The starting design is an 81-residue minibinder that rests against its target, a CHAP domain-containing protein from Actinomycetes, mainly through helices 1 and 4.

Target sequence: MQVASPGDGTAQGAIEWFQARIGDTSYQGLCEKAVENAWGTTGVWPSAIAHWKGAVRAGKAHTDGSTPPKGAFVYWDISRYGHVGIADGKGGFYATSVNGAIGHANSLSYFDNYLGWSDPQVPAS

Starting binder sequence: MTEREFNRLAEELADAAIAEALRIFERRRLAGLPPAIIRRLFRRIFERQLRRLRRQNPSVIFTPDYIETMFRMALHEFLQQ

The predicted pose of the binder on its target:
């Protein structure tokens, strides 16, 4: 267990970044920006679907139905550019567009068309 | 606005901008232009479609950050055509 602060480059820091922003509507439509900021970076991927494809190419994607560990990126094919969030380690996630704002959901099935998860790492440039 | 409505309008904007850009670029044979010029032309098309969307949906709220991000995503998609 680590001592963390929001956006400090750790899984716990990513969770705390989102927890501090529950209800924040300024990230609507900016799901990739949110998860990158939560991990302490920005501008790495243009979209959630681009991020997912990058994870697949790098061998970091998991489509085996396993529970994503805390801080892992979780992805859905529910829009033109995809959707992405941060796993809570307990089968749920944080993301934008949870009731119109940054929020928490208890199950990956909150959104349709779940793709899988990728290793809990700071996104590479 | 609701998540579903937001996503629907965002997809409409991207569809409209890309479809119009494909039509204009084909009709006027603009494919050989420098990337910076293509970007500027696509931005004009995108902004026109955004204005149209807003007239048809007066309650829509897209933040400036979202508009710029959607422009970059739609341009990226258009260039893959």
């Amino acid at each position: 267990m680590q001592v963390a602060s929001p956006g400090d480059g750790t899984a716990q820091g990513a969770i705390e970044w989102f927890q501090a922003r529950i209800g924040d509507t300024s990230y609507q439509g900016l799901c990739e920006k949110a998860v990158e900021n939560a991990w302490g970076t920005t501008g790495v991927w243009p979209s959630a679907i681009a991020h997912w494809k990058g994870a697949v190419r790098a061998g970091k994607a998991h489509t085996d139905g396993s529970t994503p560990p805390k801080g892992a990126f979780v992805y859905w094919d529910i829009s033109r550019y995809g959707h992405v969030g941060i796993a809570d380690g307990k089968g749920g996630f944080y993301a934008t567009s949870v009731n119109g704002a940054i929020g928490h959901a208890n199950s990956l099935s909150y959104f349709d068309n779940y793709l899988g998860w990728s290793d809990p790492q700071v996104p590479a440039s | 606005m609701t998540e579903r409505e937001f996503n629907r309008l965002a997809e409409e904007l991207a569809d409209a901008a890309i479809a119009e850009a494909l039509r204009i670029f084909e009709r006027r044979r603009l494919a050989g232009l420098p990337p910076a010029i293509i970007r500027r032309l696509f931005r004009r098309i995108f902004e026109r479609q955004l204005r149209r969307l807003r007239r048809q949906n007066p309650s829509v709220i897209f933040t400036p950050d979202y508009i710029e991000t959607m422009f970059r995503m739609a341009l990226h998609e258009f260039l893959q055509q």

On helix 1, the binder's E3 and F6 lie against the target's S97 and Q28–G29 respectively, while its E11, A14 and D15 gather around the target's R80. Helix 4 covers the target's G29, L30, S47 and Y81, with salt bridges from binder D65 to target K33 and from binder E77 to target R80. All structures and outcomes here are model predictions, untested by experiment.

## Variant 1: position 73

Changing M to I at position 73 should weaken binding relative to the starting design. The binder's M73 lies against the target's S47 and Y81, whereas the variant cannot be placed reliably. Isoleucine is shorter and branches near the backbone, so it may lack methionine's flexible reach.

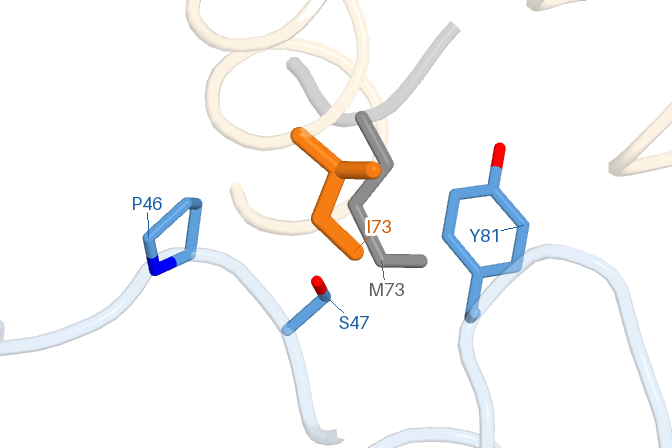
M to I at position 73 beside the target's P46, S47 and Y81, with the old side chain gray, the new one orange and target residues blue. These views use one predicted model apiece and draw its polar contacts as dashes; the text goes by what most predictions agree on, which may be fewer bonds.

## Variant 2: position 6

With F to I at position 6, the prediction falls below the starting design. The binder's F6 covers the target's Q28 and G29, and its replacement leaves the binding arrangement uncertain. Glycine exposes the backbone, which probably suits a flat ring better than a branched chain.

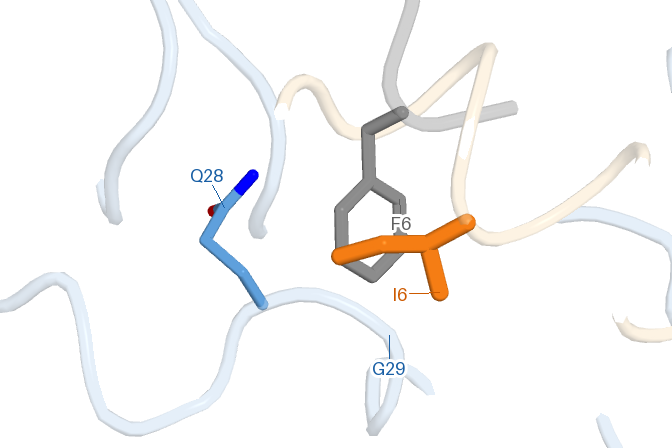
F to I at position 6, with the target's Q28 and G29.

## Variant 3: positions 11, 14 and 74

Combining E to R at position 11, A to V at 14 and A to S at 74 gives a poorer predicted binder. Originally, the binder's E11 hydrogen-bonds to the backbone of target R80, A14 rests on that arginine, and A74 grazes target Y81. No dependable complex emerges. Added positive charge or bulk near R80 could be responsible.

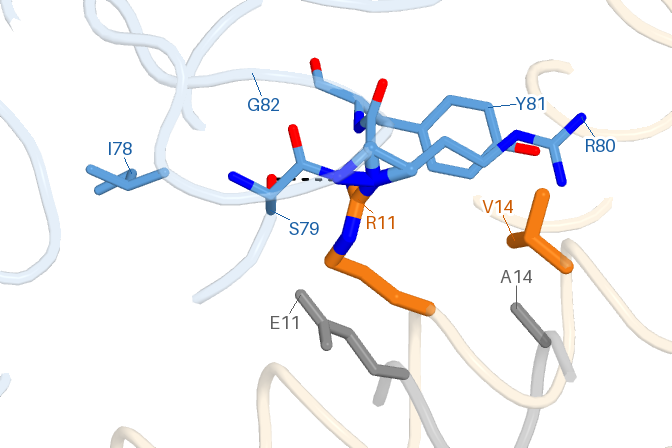
E to R at position 11 and A to V at 14, with the target's I78 through G82.

## Variant 4: positions 6, 14 and 66

The variant with F to H at position 6, A to V at 14 and Y to F at 66 should bind less tightly than the starting design. The binder's F6 and Y66 cover the target's Q28–L30 loop, while A14 meets target R80. The new placement is unresolved, so we cannot separate the effects of a more polar ring, extra bulk and a missing hydroxyl.

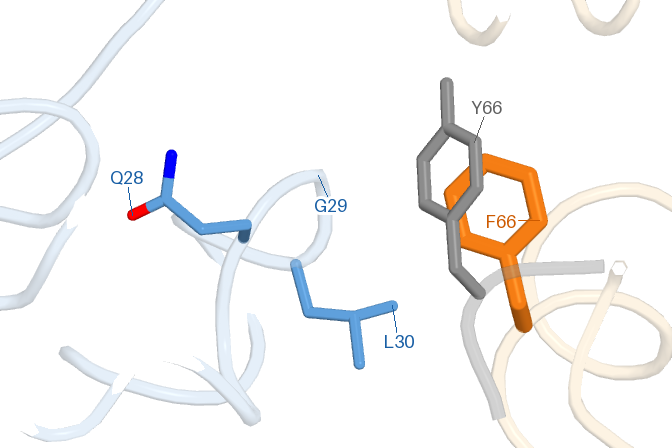
Y to F at position 66, with the target's Q28, G29 and L30.

## Variant 5: position 15

For D to W at position 15, computed binding is weaker. The binder's D15 forms a salt bridge with the target's R80. Tryptophan can stack on arginine but cannot balance its charge, which may explain why the variant finds no convincing fit.

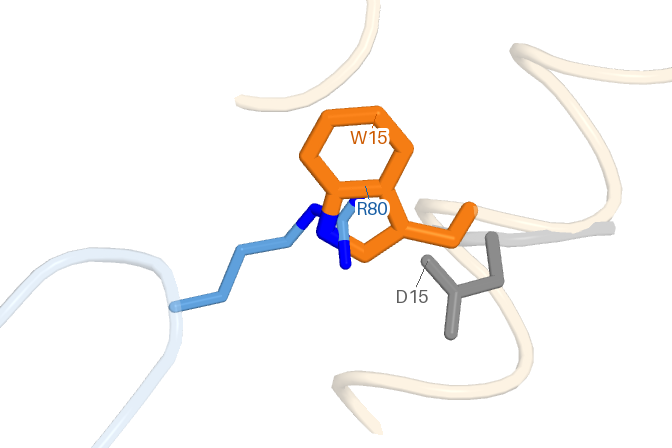
D to W at position 15 near the target's R80, with the variant laid onto the earlier design's pose.

## Variant 6: positions 1, 3 and 73

Together, M to Y at position 1, E to V at 3 and M to T at 73 yield a compromised binder in the prediction. The binder's M1 has no lasting contact, but E3 touches target S97 and M73 meets target S47 and Y81. The variant's position is uncertain. Threonine may share isoleucine's short reach, although the other substitutions could also contribute.

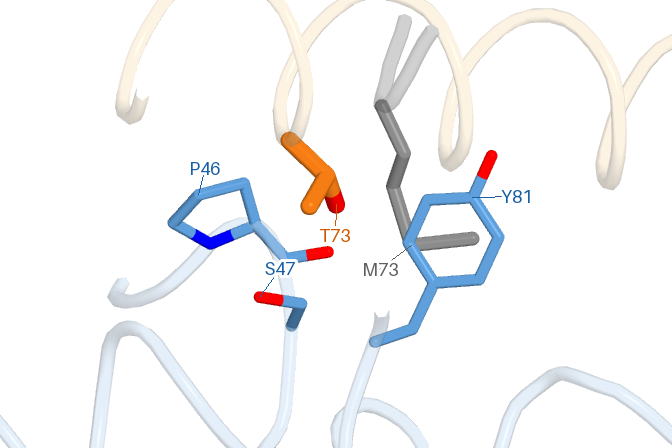
M to T at position 73, with the target's P46, S47 and Y81.

## Variant 7: positions 1, 3 and 15

Changing M to H at position 1, E to S at 3 and D to Y at 15 should loosen binding. The side chain that reaches target S97 is shortened, an acid paired with target R80 disappears, and no reliable complex is found. Losing the binder's D15 is a plausible cause, given variant 5.

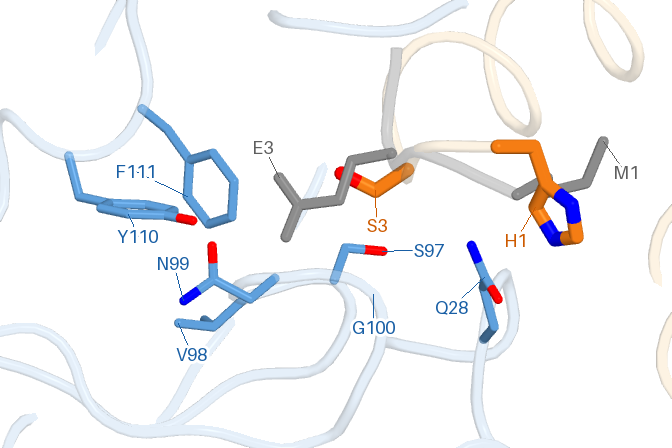
E to S at position 3 and M to H at 1 near the target's Q28, S97 and F111, with the variant laid onto the earlier design's pose.

## Variant 8: position 77

With E to Q at position 77, predicted binding trails the starting design. The binder's E77 makes a salt bridge to target R80 and a hydrogen bond to target Y81; the variant cannot be docked with confidence. Glutamine keeps nearly the same shape, which points to charge as the useful property.

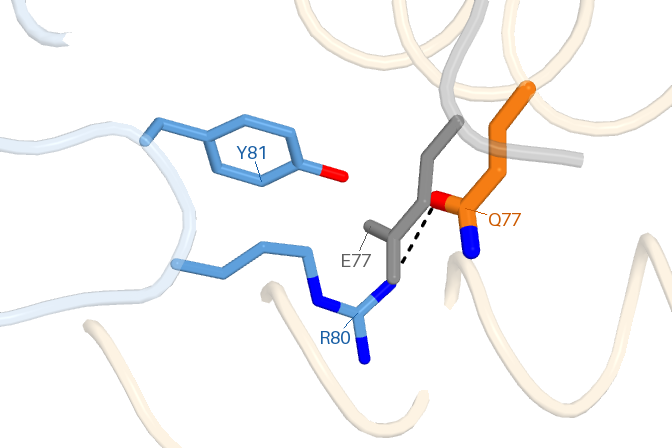
E to Q at position 77, with the target's R80 and Y81.

## Variant 9: positions 11, 69 and 78

Combining E to A at position 11, T to N at 69 and F to L at 78 gives an improved predicted binder, and all three are carried forward. The binder's N69 keeps threonine's contact with target L30 and adds a hydrogen bond to the backbone of target P46. Its A11 gives up glutamate's hydrogen bond and only brushes target R80, while position 78 stays off the interface. Binder E3 also trades contact with target S97 for a hydrogen bond to target Q28. The bond from N69 is an appealing explanation, but no substitution is tested alone.

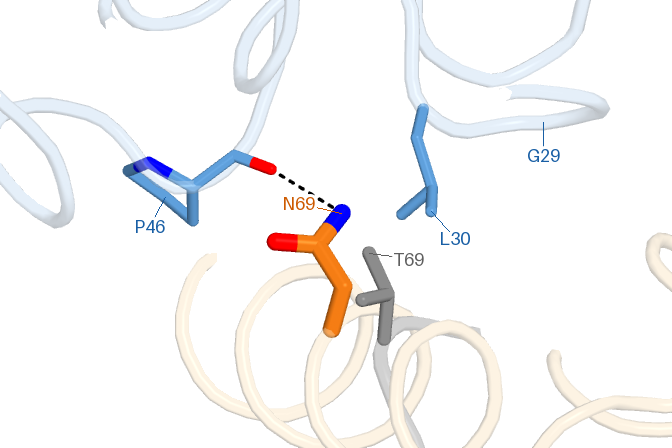
T to N at position 69, with the target's G29, L30 and P46.

## Variant 10: position 11

Changing A to Q at position 11 should bind far less tightly than the best design so far, variant 9. Alanine sits just within reach of target R80, and glutamine leaves the placement in doubt. This arrangement may leave little room for a longer side chain, although the starting design accommodates glutamate.

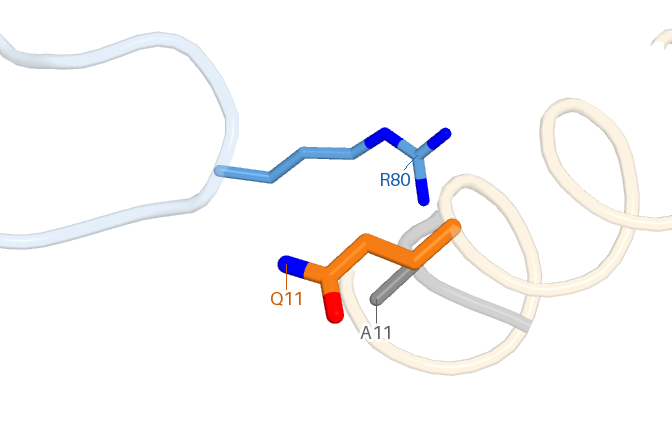
A to Q at position 11, with the target's R80.

## Variant 11: position 22

For L to V at position 22, the prediction falls below variant 9. Neither side chain steadily touches the target, so contacts do not explain the result. Valine's lower preference for helices might unsettle helix 1.

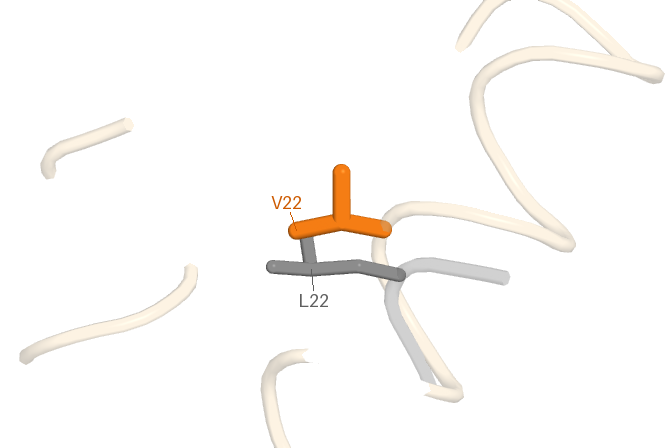
L to V at position 22, with no target residue close enough to draw.

## Variant 12: positions 18, 31 and 73

Together, I to V at position 18, A to R at 31 and M to H at 73 produce a much poorer predicted binder. Beforehand, the binder's I18 skims target R80, A31 has no regular contact, and M73 nestles against target P46, S47 and Y81. No trustworthy fit remains. A rigid, polar histidine may suit that patch badly, though its effect is not isolated.

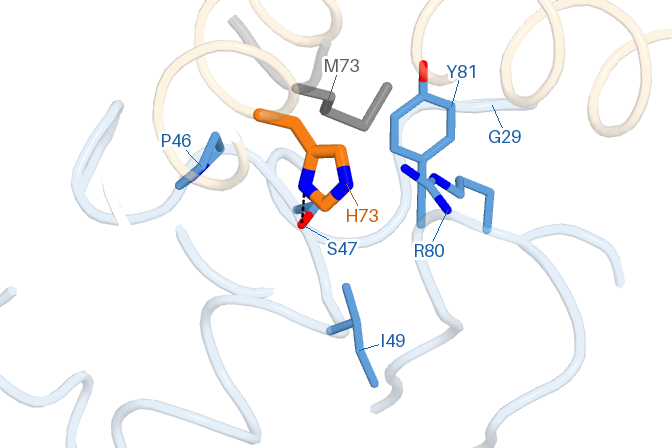
M to H at position 73, with target residues including P46, S47 and Y81.

## Variant 13: position 60

Changing V to T at position 60 should bind far more tightly than variant 9, making this the best design so far. Neither residue at this loop position holds a contact with the target, yet the interface shifts. The binder's E3, F6 and N7 gain contacts with the target's G29, L30 and Y81 respectively. Binder E3 and F6 lose their contacts with target Q28, and binder A14 leaves target R80. Swapping a methyl for a hydroxyl may adjust the loop and thus how the helices sit, but the contacts do not establish a cause.

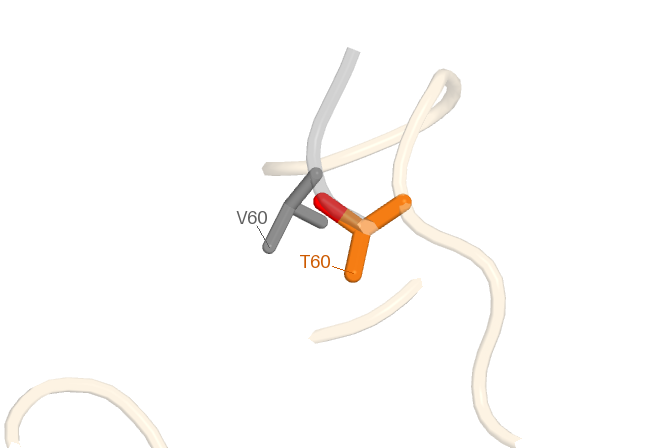
V to T at position 60, with no target residue near enough to show.

## Variant 14: position 7

With N to V at position 7, predicted binding roughly matches variant 13, so asparagine stays. Valine keeps the contact with target Y81 and adds target S79. Meanwhile, binder M73 gains target S47 and binder E3 loses target G29. Position 7 seems to accept either polar or nonpolar packing.

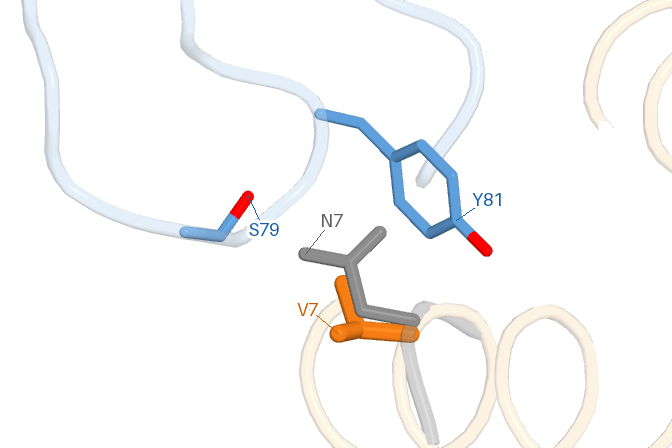
N to V at position 7, with the target's S79 and Y81.

## Variant 15: position 3

Changing E to M at position 3 gives a severely compromised binder in the prediction. Glutamate touches target G29 and hydrogen-bonds to target H83 and S97; methionine instead lies against target I78, S97 and F111. Other contacts rearrange, with binder F6 leaving target L30 and binder N7 and A10 leaving target Y81. The new hydrophobic packing apparently cannot replace the polar anchor.

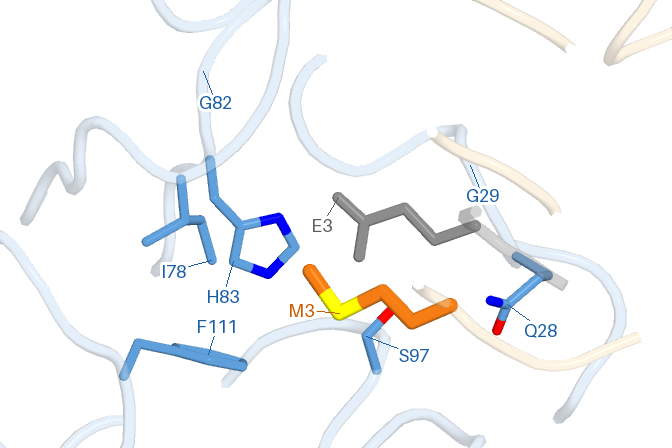
E to M at position 3, with target residues including G29, I78, H83, S97 and F111.

## Variant 16: position 26

The variant with E to R at position 26 should bind about as well as variant 13, and is not kept. Neither residue makes a persistent target contact, which probably explains why this loop tolerates a charge reversal.

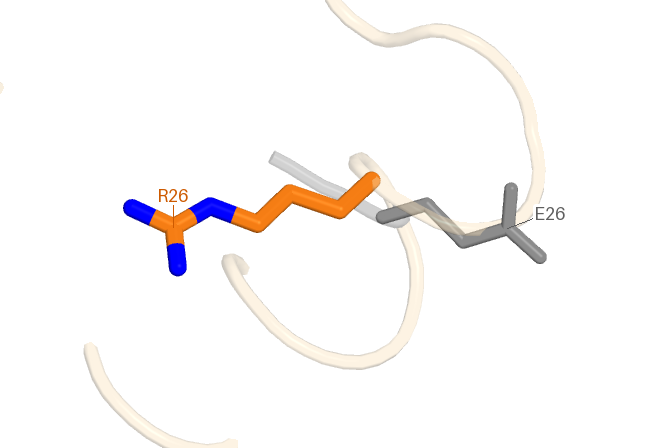
E to R at position 26, with no target residue within drawing range.

## Variant 17: positions 6, 15 and 69

For F to I at position 6, D to E at 15 and N to S at 69, computed binding falls far below variant 13. The original residues respectively cover target G29 and L30, pair with target R80, and hydrogen-bond to the backbone of target P46. The variant has no well-defined placement. Isoleucine is already unfavorable alone in variant 2, but the longer acid and shorter serine may also misalign the polar contacts.

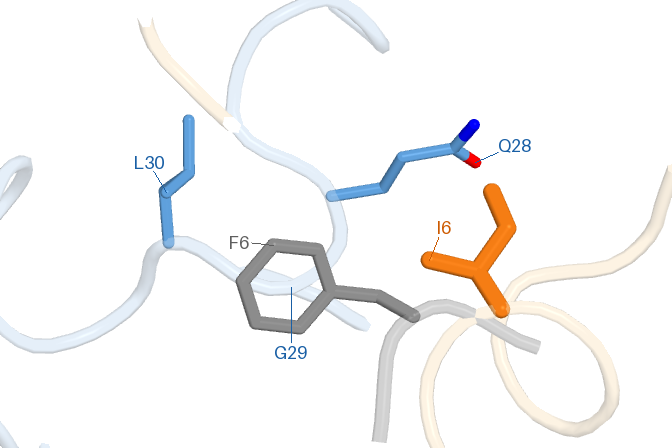
F to I at position 6, with the target's Q28, G29 and L30.

## What the target wants

The best design overall is variant 13, predicted to bind far better than the start, with a confidently modelled interface. It carries E to A at position 11, V to T at 60, T to N at 69 and F to L at 78.

Final binder sequence: MTEREFNRLAAELADAAIAEALRIFERRRLAGLPPAIIRRLFRRIFERQLRRLRRQNPSTIFTPDYIENMFRMALHELLQQ

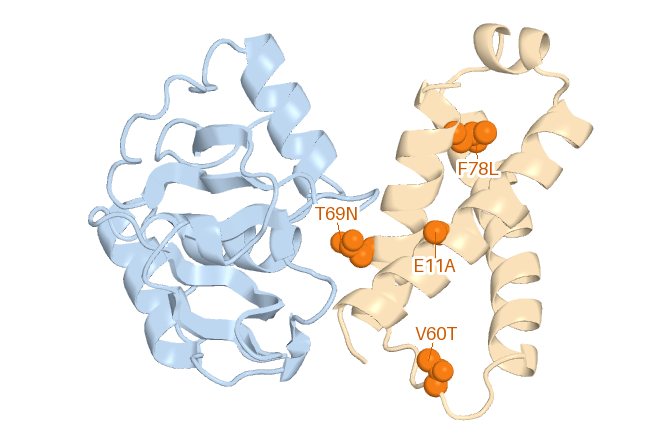
The final complex, with the target pale blue, the binder pale orange and side chains that differ from the start as orange spheres.

The predictions favor acids at binder positions 15 and 77 to pair with the target's R80, and glutamate at 3 to hydrogen-bond with its H83 and S97. They favor phenylalanine at 6 over the target's G29 and L30, flexible methionine at 73 against its P46 and Y81, and small alanine at 11. Asparagine at 69 reaches the target's P46 backbone, though its individual benefit is unproven. The binder's D65, Y66, R72 and H76 also contribute contacts, but are never varied alone.

Away from the interface, the predictions favor threonine at binder position 60 and leucine at 22, while positions 7 and 26 tolerate the alternatives tried. They argue against neutralizing the acids around the target's R80, putting isoleucine at binder position 6 or 73, enlarging the alanine at 11, or trading the hydrogen bonds at 3 for hydrophobic contact.